A binder for the McjB C-terminal domain-containing protein from Sphingopyxis faces a surface of mixed chemistry. An exposed strand edge offers backbone hydrogen bonds, while the surrounding loops place aromatic rings, prolines and aliphatic groups close to charged residues. The problem is to cover the nonpolar surface while leaving the polar groups with suitable partners or access to water.

Target sequence: MFIPLRPGLYHRQLGADHIFFDLPADRYFLLPPKYVRTWERYLTDKASHSDLSRLRDWNLIARGNVEGRSTDLPPRTPTSSLFDTSFAGVSFASAAWTIWVQRRARGDLRRRGIYRIVQQLERDGLASLSCDDGVASDVTVAFRAGRRYVSAADQCLVRGIAMKRMLARRGCSALLVFGVTMPFSAHCWVQAGESVLTDPLDVICRYQPIFSV

Starting minibinder, 64 residues: MRRIIKIIEFNGRIFIIVEDDDGRKYVKLADGEPLSEDLPNVVAYKDDDDDTLYFKADYSRRRR

In silico complex, binder last:
């Protein structure tokens, strides 16, 4: 039986550093050196029963009811960004709509926190993983136009939640991806297949995914 | 006008939290290179009960 990480905990290794994203606590942490060897034995399927007991005591792996497995497929490596492409005509009305939906997402995030929002996004996810290029382009263009008018108060997380919800309502499956790098920084973006919708490609290439929904 | 707002030791490395004129916070190593200036805000701290280094990402591009 494979023992997964505890619910809401995600991991990425960057060089010698092990970074965890604790979604219920809404924070990241670096694994202290004293835990690294036990953790690396777990990652390579060489953990003893004693190692597993210690990992449970450290609250890194699930304690009970361990029957399911995470099917955390990594997002595809992005190769392009619709944010970088030129576009024809953008209406102020479209930009205003993206501002409005972001305000609603900000309020929702403030009231419920990131973990509840992610759980909702998982429940509301589309069965198909496809996203029509025209829909993705239209939404990208609208958000890009709106970004100029709200960048002073804008957050990548609020924007990402709003965009993912908007795409889902239009039948377009997209991932909200959380990425990390060292020395520590974190960013999130929206990705449909191999196309980034929220950021220039060169910005995203600096980050390694740790979690997506 | 970058200023140091916090210094944290972790695993033999010294992390420095810096705030720039725009109120953005980022992390650098004391003897290392910082990341790009366009990164979102990040706050770092150590738990007082263990040696775990925690980071809280603000995801904001500007600071109030």
């Amino acid at each position: 039986m494979f023992i997964p990480l505890r619910p809401g905990l995600y991991h990425r290794q960057l060089g010698a550093d092990h970074i965890f994203f604790d979604l219920p606590a809404d924070r990241y942490f670096l694994l202290p050196p004293k835990y690294v060897r036990t953790w690396e034995r777990y990652l390579t399927d060489k953990a003893s029963h004693s190692d597993l007991s210690r990992l449970r005591d450290w609250n890194l792996i699930a304690r009970g009811n361990v029957e399911g497995r995470s099917t955390d497929l990594p997002p595809r490596t992005p190769t392009s960004s619709l944010f970088d492409t030129s576009f024809a005509g953008v209406s102020f009305a479209s930009a205003a709509w993206t501002i409005w939906v972001q305000r609603r997402a900000r309020g929702d995030l403030r009231r419920r926190g990131i973990y509840r929002i992610v759980q909702q996004l998982e429940r509301d996810g589309l069965a198909s993983l496809s996203c029509d290029d025209g829909v993705a382009s239209d939404v990208t263009v609208a958000f890009r136009a709106g970004r100029r008018y709200v960048s002073a108060a804008d957050q990548c997380l609020v924007r990402g939640i709003a965009m993912k919800r908007m795409l889902a309502r239009r039948g377009c499956s997209a991932l909200l991806v959380f990425g990390v790098t060292m020395p520590f920084s974190a960013h999130c973006w929206v990705q449909a297949g191999e196309s980034v919708l929220t950021d220039p490609l060169d910005v995203i290439c600096r980050y390694q995914p740790i979690f997506s929904v | 006008m970058r200023r140091i707002i916090k210094i944290i030791e972790f695993n033999g490395r010294i992390f420095i939290i810096v705030e720039d004129d725009d109120g953005r916070k980022y992390v650098k190593l004391a003897d290392g290179e910082p990341l790009s200036e366009d990164l979102p805000n990040v706050v770092a701290y150590k738990d007082d009960d263990d040696d775990t280094l925690y980071f809280k990402a603000d995801y904001s591009r500007r600071r109030r």

All structures and binding effects described here come from computation, and only experiments could confirm them. In the starting model, binder Leu53 and Phe55, on the fifth strand, form backbone hydrogen bonds with target Leu30 and Tyr28. Each variant is made from, and compared with, the working design, meaning the best sequence up to that point.

## L53Y/Y54Q

The L53Y/Y54Q variant is predicted to bind much more weakly. In the working design, binder Leu53 pairs with the backbone of target Leu30, and binder Tyr54 lies against target Arg27 and Phe29. The variant cannot be placed reliably, so its contacts are unknown. A bulkier residue at 53 or the loss of the ring at 54 could disturb the strand pairing.

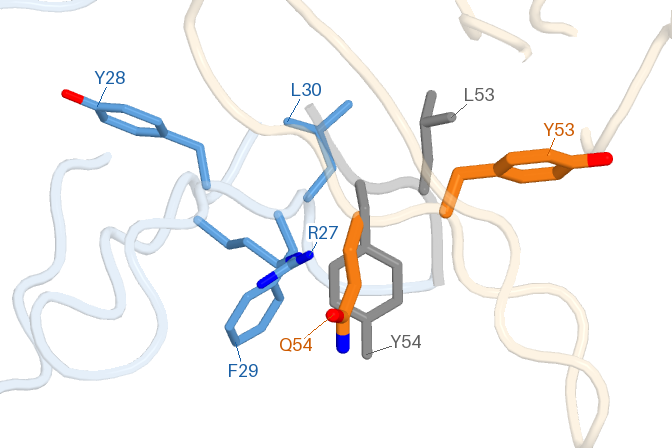
L53Y/Y54Q beside target Arg27, Tyr28, Phe29 and Leu30, with old side chains in gray, new ones in orange and target residues in blue. Each close-up shows one of several predicted models, with close polar atoms joined by dashes; the text goes by what most predictions agree on, which may be fewer bonds.

## D51W/L53F

D51W/L53F brings a large predicted loss. Both positions lie on the binder's pairing strand, where Asp51 only grazes target Pro32, and the variant has no dependable bound arrangement. An aromatic residue at 53 has again accompanied a loss, suggesting limited room near target Leu30, although the bulky Trp51 could also be responsible.

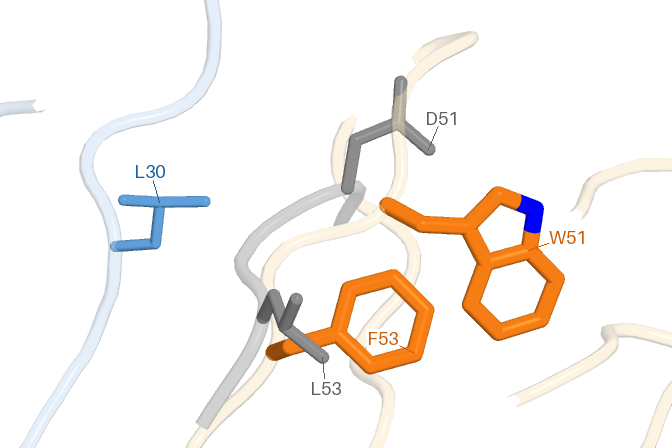
D51W/L53F shown with target Leu30.

## L35S/Y45E

Predicted binding is essentially unchanged by L35S/Y45E, and the starting sequence is retained. Serine at binder loop position 35 meets target Pro183 as leucine did, while Glu45, on the binder's fourth strand, gives up the tyrosine's hydrogen bond to target Arg27 without forming a lasting salt bridge. Unless the effects cancel, neither original side chain seems essential.

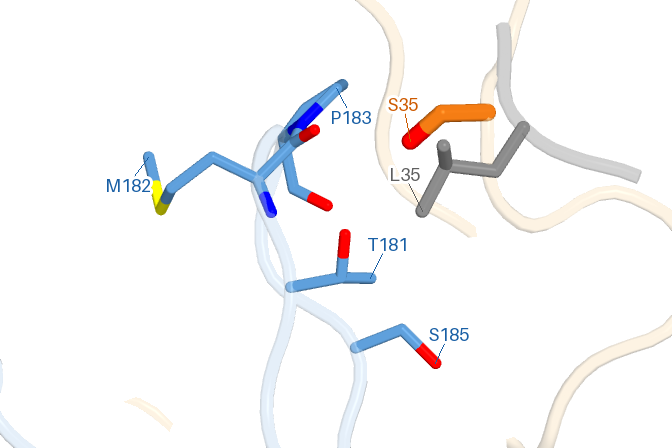
L35S near target Thr181, Met182, Pro183 and Ser185.

## R13K/V27A

R13K/V27A is predicted to weaken binding. Arg13, on the binder's second strand, forms a salt bridge with target Asp17, and Val27, on its third, sits at the margin of target Pro183 and Phe184. The variant's placement is uncertain. Lysine keeps the charge but lacks arginine's reach and flat guanidinium group, which may matter, as may the smaller side chain at 27.

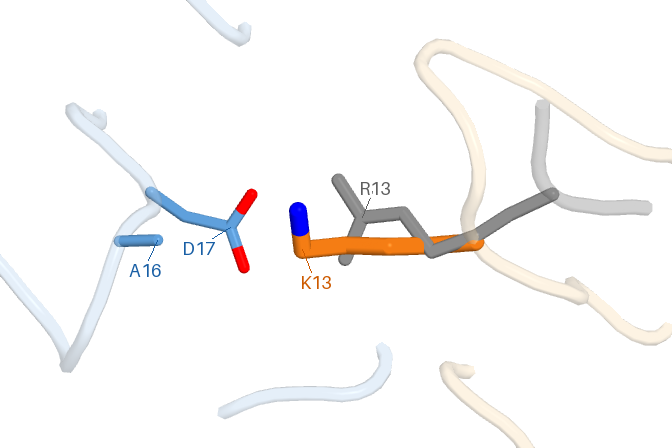
R13K near target Ala16 and Asp17, with the variant laid onto the earlier design's pose.

## R13H

R13H alone gives a predicted loss. The ion pair with target Asp17 is the likely reason, since histidine is shorter than arginine and mostly uncharged at neutral pH. No reliable complex is available to confirm that explanation, but the isolated substitution shows that the model is sensitive to binder position 13.

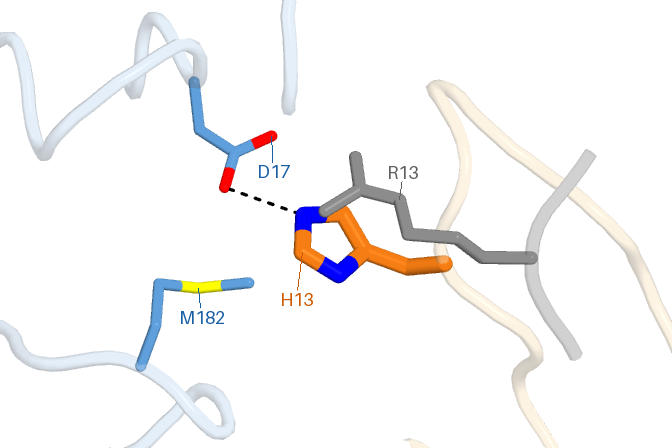
R13H with target Asp17 and Met182.

## R13L/Y54H

With R13L/Y54H, the binder is predicted to bind far more weakly. Leucine cannot form the salt bridge to target Asp17, and histidine offers target Arg27 and Phe29 a smaller, more polar ring than tyrosine does. Either change could contribute, and the variant's geometry is too uncertain to distinguish them.

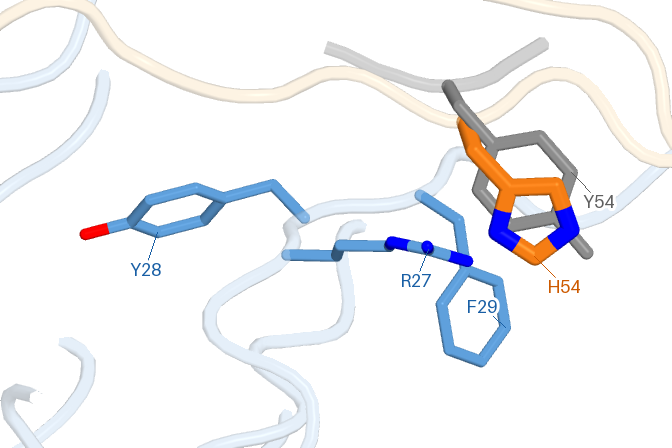
Y54H alongside target Arg27, Tyr28 and Phe29.

## Y45F/Y54F

Y45F/Y54F leaves predicted binding about level and is not adopted. Binder Phe54 preserves the packing against target Arg27 and Phe29, whereas binder Phe45 loses the hydrogen bond to that arginine and only brushes it. Both hydroxyl groups appear dispensable, and the useful feature at 54 is probably the six-membered ring.

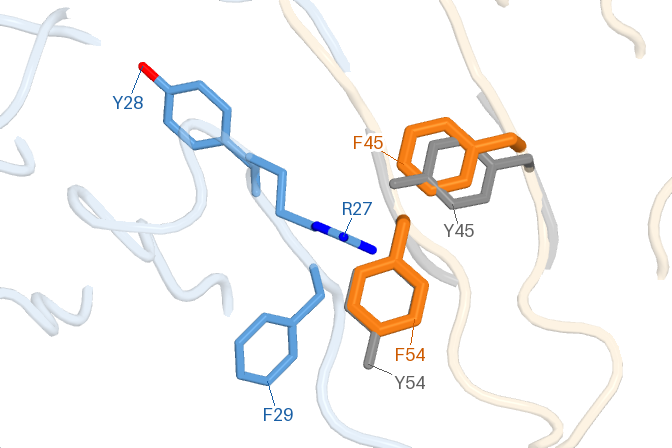
Y45F/Y54F with target Arg27, Tyr28 and Phe29.

## Y59W/S60L

Y59W/S60L produces a large predicted gain and becomes the working design. In the binder's C-terminal loop, Tyr59 hydrogen-bonds to target Tyr28 and, through its backbone, to target Cys156. Trp59 instead hydrogen-bonds to target Asp26, keeping the packing against target Cys156, Leu157 and Phe178 while giving up Ala186 and His187. Binder Ser60 only skims target Asp154 and Gln155, but Leu60 rests against target Arg106, Leu109 and Arg110, with a backbone hydrogen bond to Arg106.

The aliphatic stems of those arginines plausibly join the target leucine to form a surface that suits a nonpolar side chain. The binder also shifts, bringing its Phe15 against target Leu30 and its Asp38 into salt bridges with target Arg147 and Arg159. The gain cannot be assigned to either substitution alone.

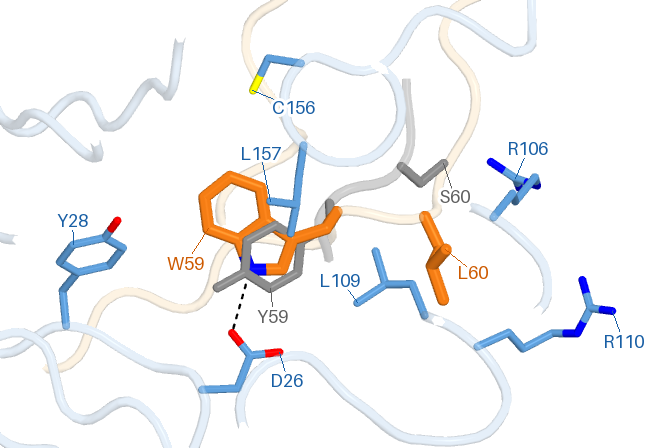
Y59W/S60L among target Asp26, Tyr28, Arg106, Leu109, Arg110, Cys156 and Leu157, with the old binder laid onto the new pose.

## L35R/F55Y

L35R/F55Y is predicted to weaken binding greatly. In the working design, binder Leu35 now contacts target Arg206 and Tyr207, while the ring of binder Phe55 lies against target Leu30 and Phe184. The variant has no well-defined binding mode. Arginine could be repelled by target Arg206, and tyrosine could push a hydroxyl into nonpolar surroundings.

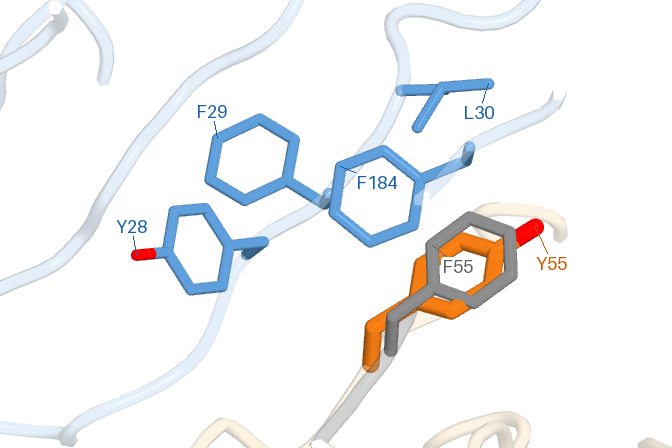
F55Y near target Tyr28, Phe29, Leu30 and Phe184.

## F15Y

The single substitution F15Y causes a large predicted loss. Phe15, on the binder's second strand, touches target Leu30 and Met182, but tyrosine retains only the methionine contact. Binder Asp38 also loses its salt bridge to target Arg159, though it escapes the like charge of target Asp199. The added hydroxyl is probably costly to desolvate at this hydrophobic patch.

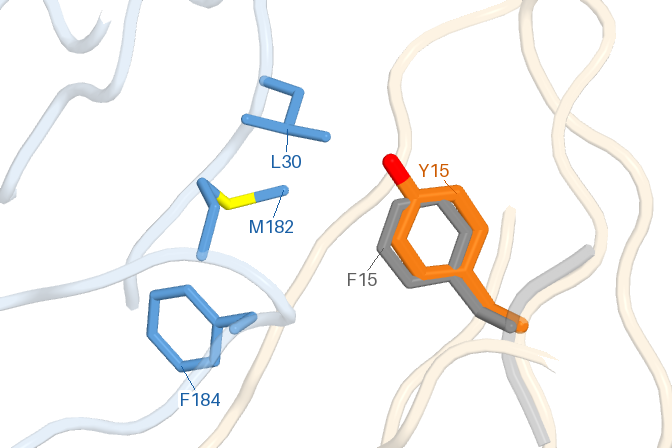
F15Y with target Leu30, Met182 and Phe184.

## L29W/R62Y

The L29W/R62Y variant is predicted to bind much more weakly. On the binder's third strand, Trp29 replaces leucine's glancing contacts with packing against target Met182 and Pro183. In the terminal loop, Tyr62 exchanges a like-charge approach to target Arg106 for a hydrogen bond. These apparently favorable changes do not explain the result. The cost may lie elsewhere, since binder Asp38 loses its salt bridges to target Arg147 and Arg159, although binder Arg24 gains one with target Asp154.

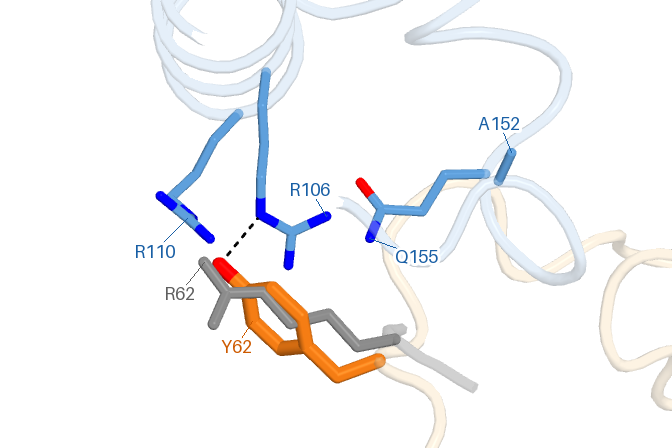
R62Y beside target Arg106, Arg110, Ala152 and Gln155.

## F15L/L39I

A large predicted loss follows F15L/L39I. Binder Phe15 contacts target Leu30 and Met182, and binder loop residue Leu39 contacts target His187, but neither replacement keeps a steady hold on the target. The binder shifts, gaining contacts with target Lys34 and Asp26 while its Phe10 and Asn11 leave target Pro32 and Pro33, respectively. Reduced reach at 15 or branching near the backbone at 39 may explain why hydrophobicity alone is insufficient.

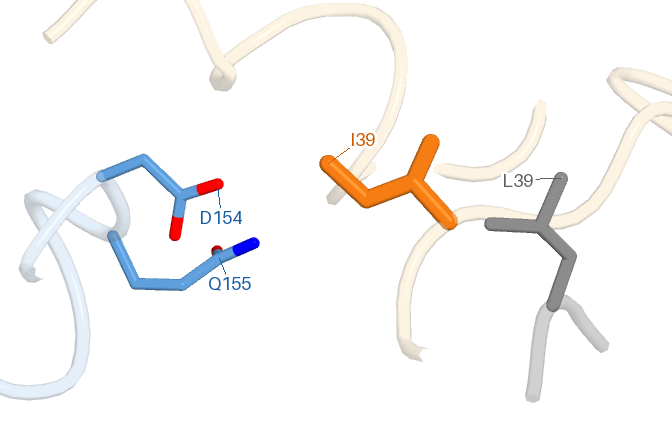
L39I near target Asp154 and Gln155, with the old binder superimposed on the new pose.

## L35A/D50T

L35A/D50T is predicted to strengthen binding, and both loop substitutions are carried forward. Binder Ala35 sits against target Pro183, in place of leucine's contacts with target Arg206 and Tyr207. Binder Thr50 loses the aspartate's hydrogen bond to target Tyr35 and makes only light contact nearby. The salt bridges from binder Asp38 to target Arg147 and Arg159 also disappear, as does the contact of binder Phe15 with target Leu30. The contacts do not account for this gain, and they caution against blaming earlier losses on those interactions alone.

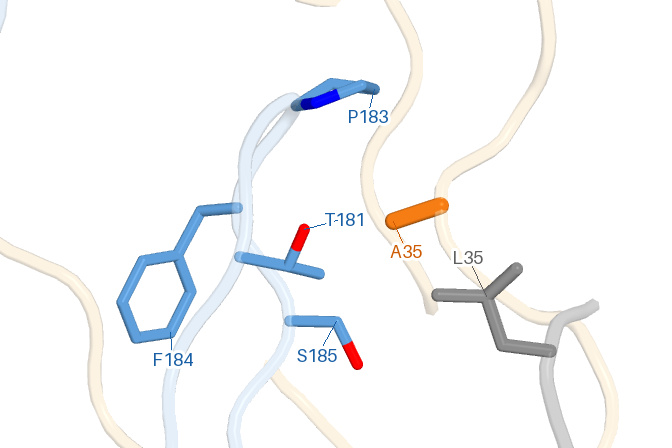
L35A with target Thr181, Pro183, Phe184 and Ser185, with the old binder laid onto the new pose.

## R13G/K28I

R13G/K28I is predicted to weaken binding sharply. Glycine removes the salt bridge to target Asp17, isoleucine on the third strand loses lysine's faint contact with target Pro183, and the binder adopts a different pose. The result agrees with the other replacements of binder Arg13, although glycine may also destabilize the strand and Ile28 may contribute.

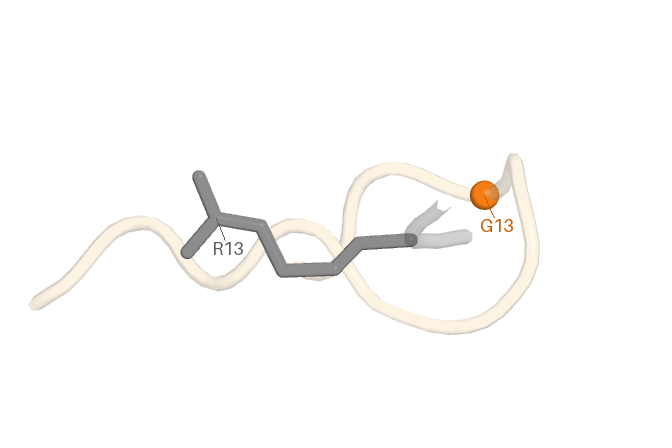
R13G with the old binder laid onto the new pose and no target residue close enough to draw.

## L39G

The L39G variant is predicted to bind more tightly and becomes the working design. Binder Leu39 lies against target His187 and Tyr207, whereas glycine makes only fleeting contact there. Its neighbors engage instead: binder Ser36 hydrogen-bonds to and rests against target Tyr207, and binder Asp38 meets target Val203. Removing the side chain, or freeing the backbone, may let the whole loop settle better.

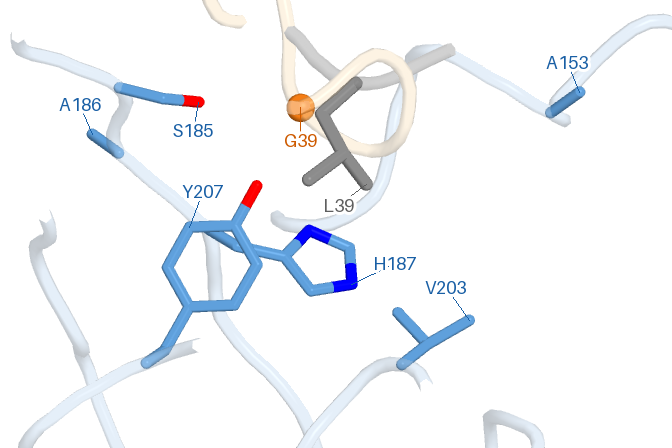
L39G among target Ala153, Ser185, Ala186, His187, Val203 and Tyr207.

## G39L/F55V

G39L/F55V gives a large predicted loss. It reverses the preceding substitution and removes the binder ring that covers target Leu30 and Phe184, leaving no trustworthy model of the complex. Because earlier designs dock with Leu39, valine's shorter reach at 55 is the likelier cause of that disruption.

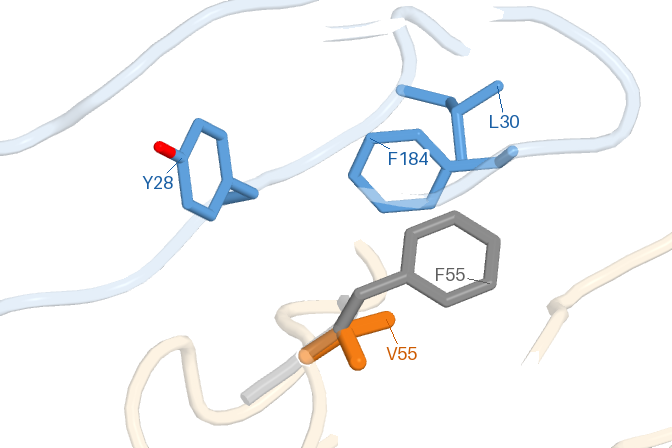
F55V beside target Tyr28, Leu30 and Phe184.

## A35S

With A35S, the design is predicted to bind far more weakly. Serine loses alanine's contact with target Pro183, and the binder shifts, gaining contacts with target Asp26 and Tyr28 while its Phe10 and Asn11 leave the target's Pro32 and Pro33 patch. Serine is tolerated in the earlier L35S/Y45E variant, so any penalty for polarity here seems to depend on the surrounding sequence and pose.

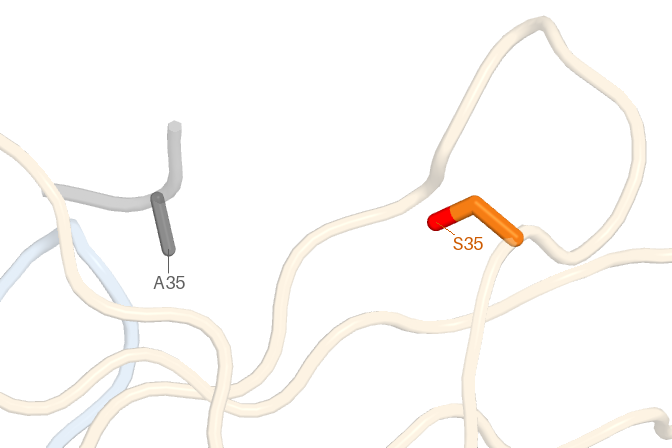
A35S with the old binder superimposed on the new pose and no target residue within drawing distance.

## D51E/F55V

D51E/F55V leads to a large predicted loss. Binder Asp51 has only marginal contact with target Pro32, and glutamate preserves its charge, while valine again removes the ring facing target Leu30 and Phe184. The variant cannot be positioned reliably. The shared outcome of both F55V variants implicates that substitution, although it is never tested alone.

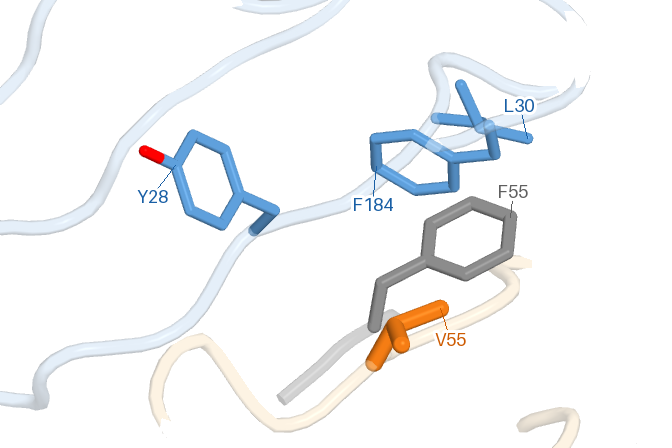
F55V shown with target Tyr28, Leu30 and Phe184.

## What the predictions favor

The best design carries L35A/L39G/D50T/Y59W/S60L. Its interface is modelled with confidence, and it is predicted to bind far more tightly than the starting sequence.

Final sequence: MRRIIKIIEFNGRIFIIVEDDDGRKYVKLADGEPASEDGPNVVAYKDDDTDTLYFKADWLRRRR

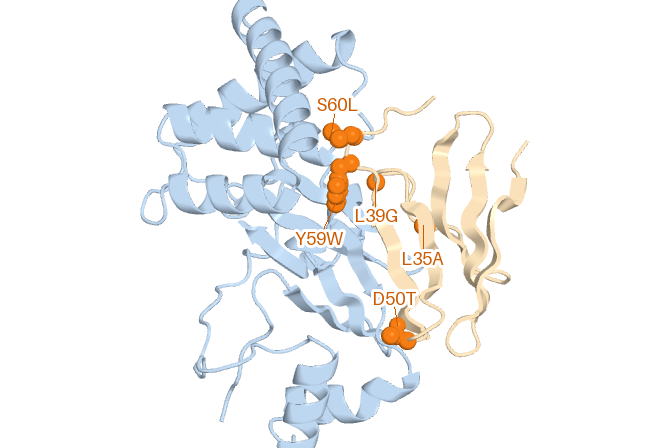
The final complex, with the target in pale blue, the binder in pale orange and side chains that differ from the start as orange spheres.

The predictions favor a binder strand that pairs with target Tyr28 and Leu30, carrying leucine at 53, tyrosine or phenylalanine at 54, and phenylalanine at 55. Around it, they favor binder Arg13 opposite target Asp17 and binder Phe15 against target Met182. The largest predicted gain comes from binder Trp59 and Leu60 together, which place an indole against target Cys156, Leu157 and Phe178 and an aliphatic group against target Arg106, Leu109 and Arg110. Small loop residues suit the final pose, with glycine at binder position 39 and alanine at 35, the latter introduced together with Thr50.

In the binder, the predictions argue against replacing Arg13 or adding a hydroxyl at 15 or, in the final pose, at 35. Paired substitutions also suggest, less firmly, avoiding aromatic residues at 53, glutamine or histidine at 54, and valine or tyrosine at 55.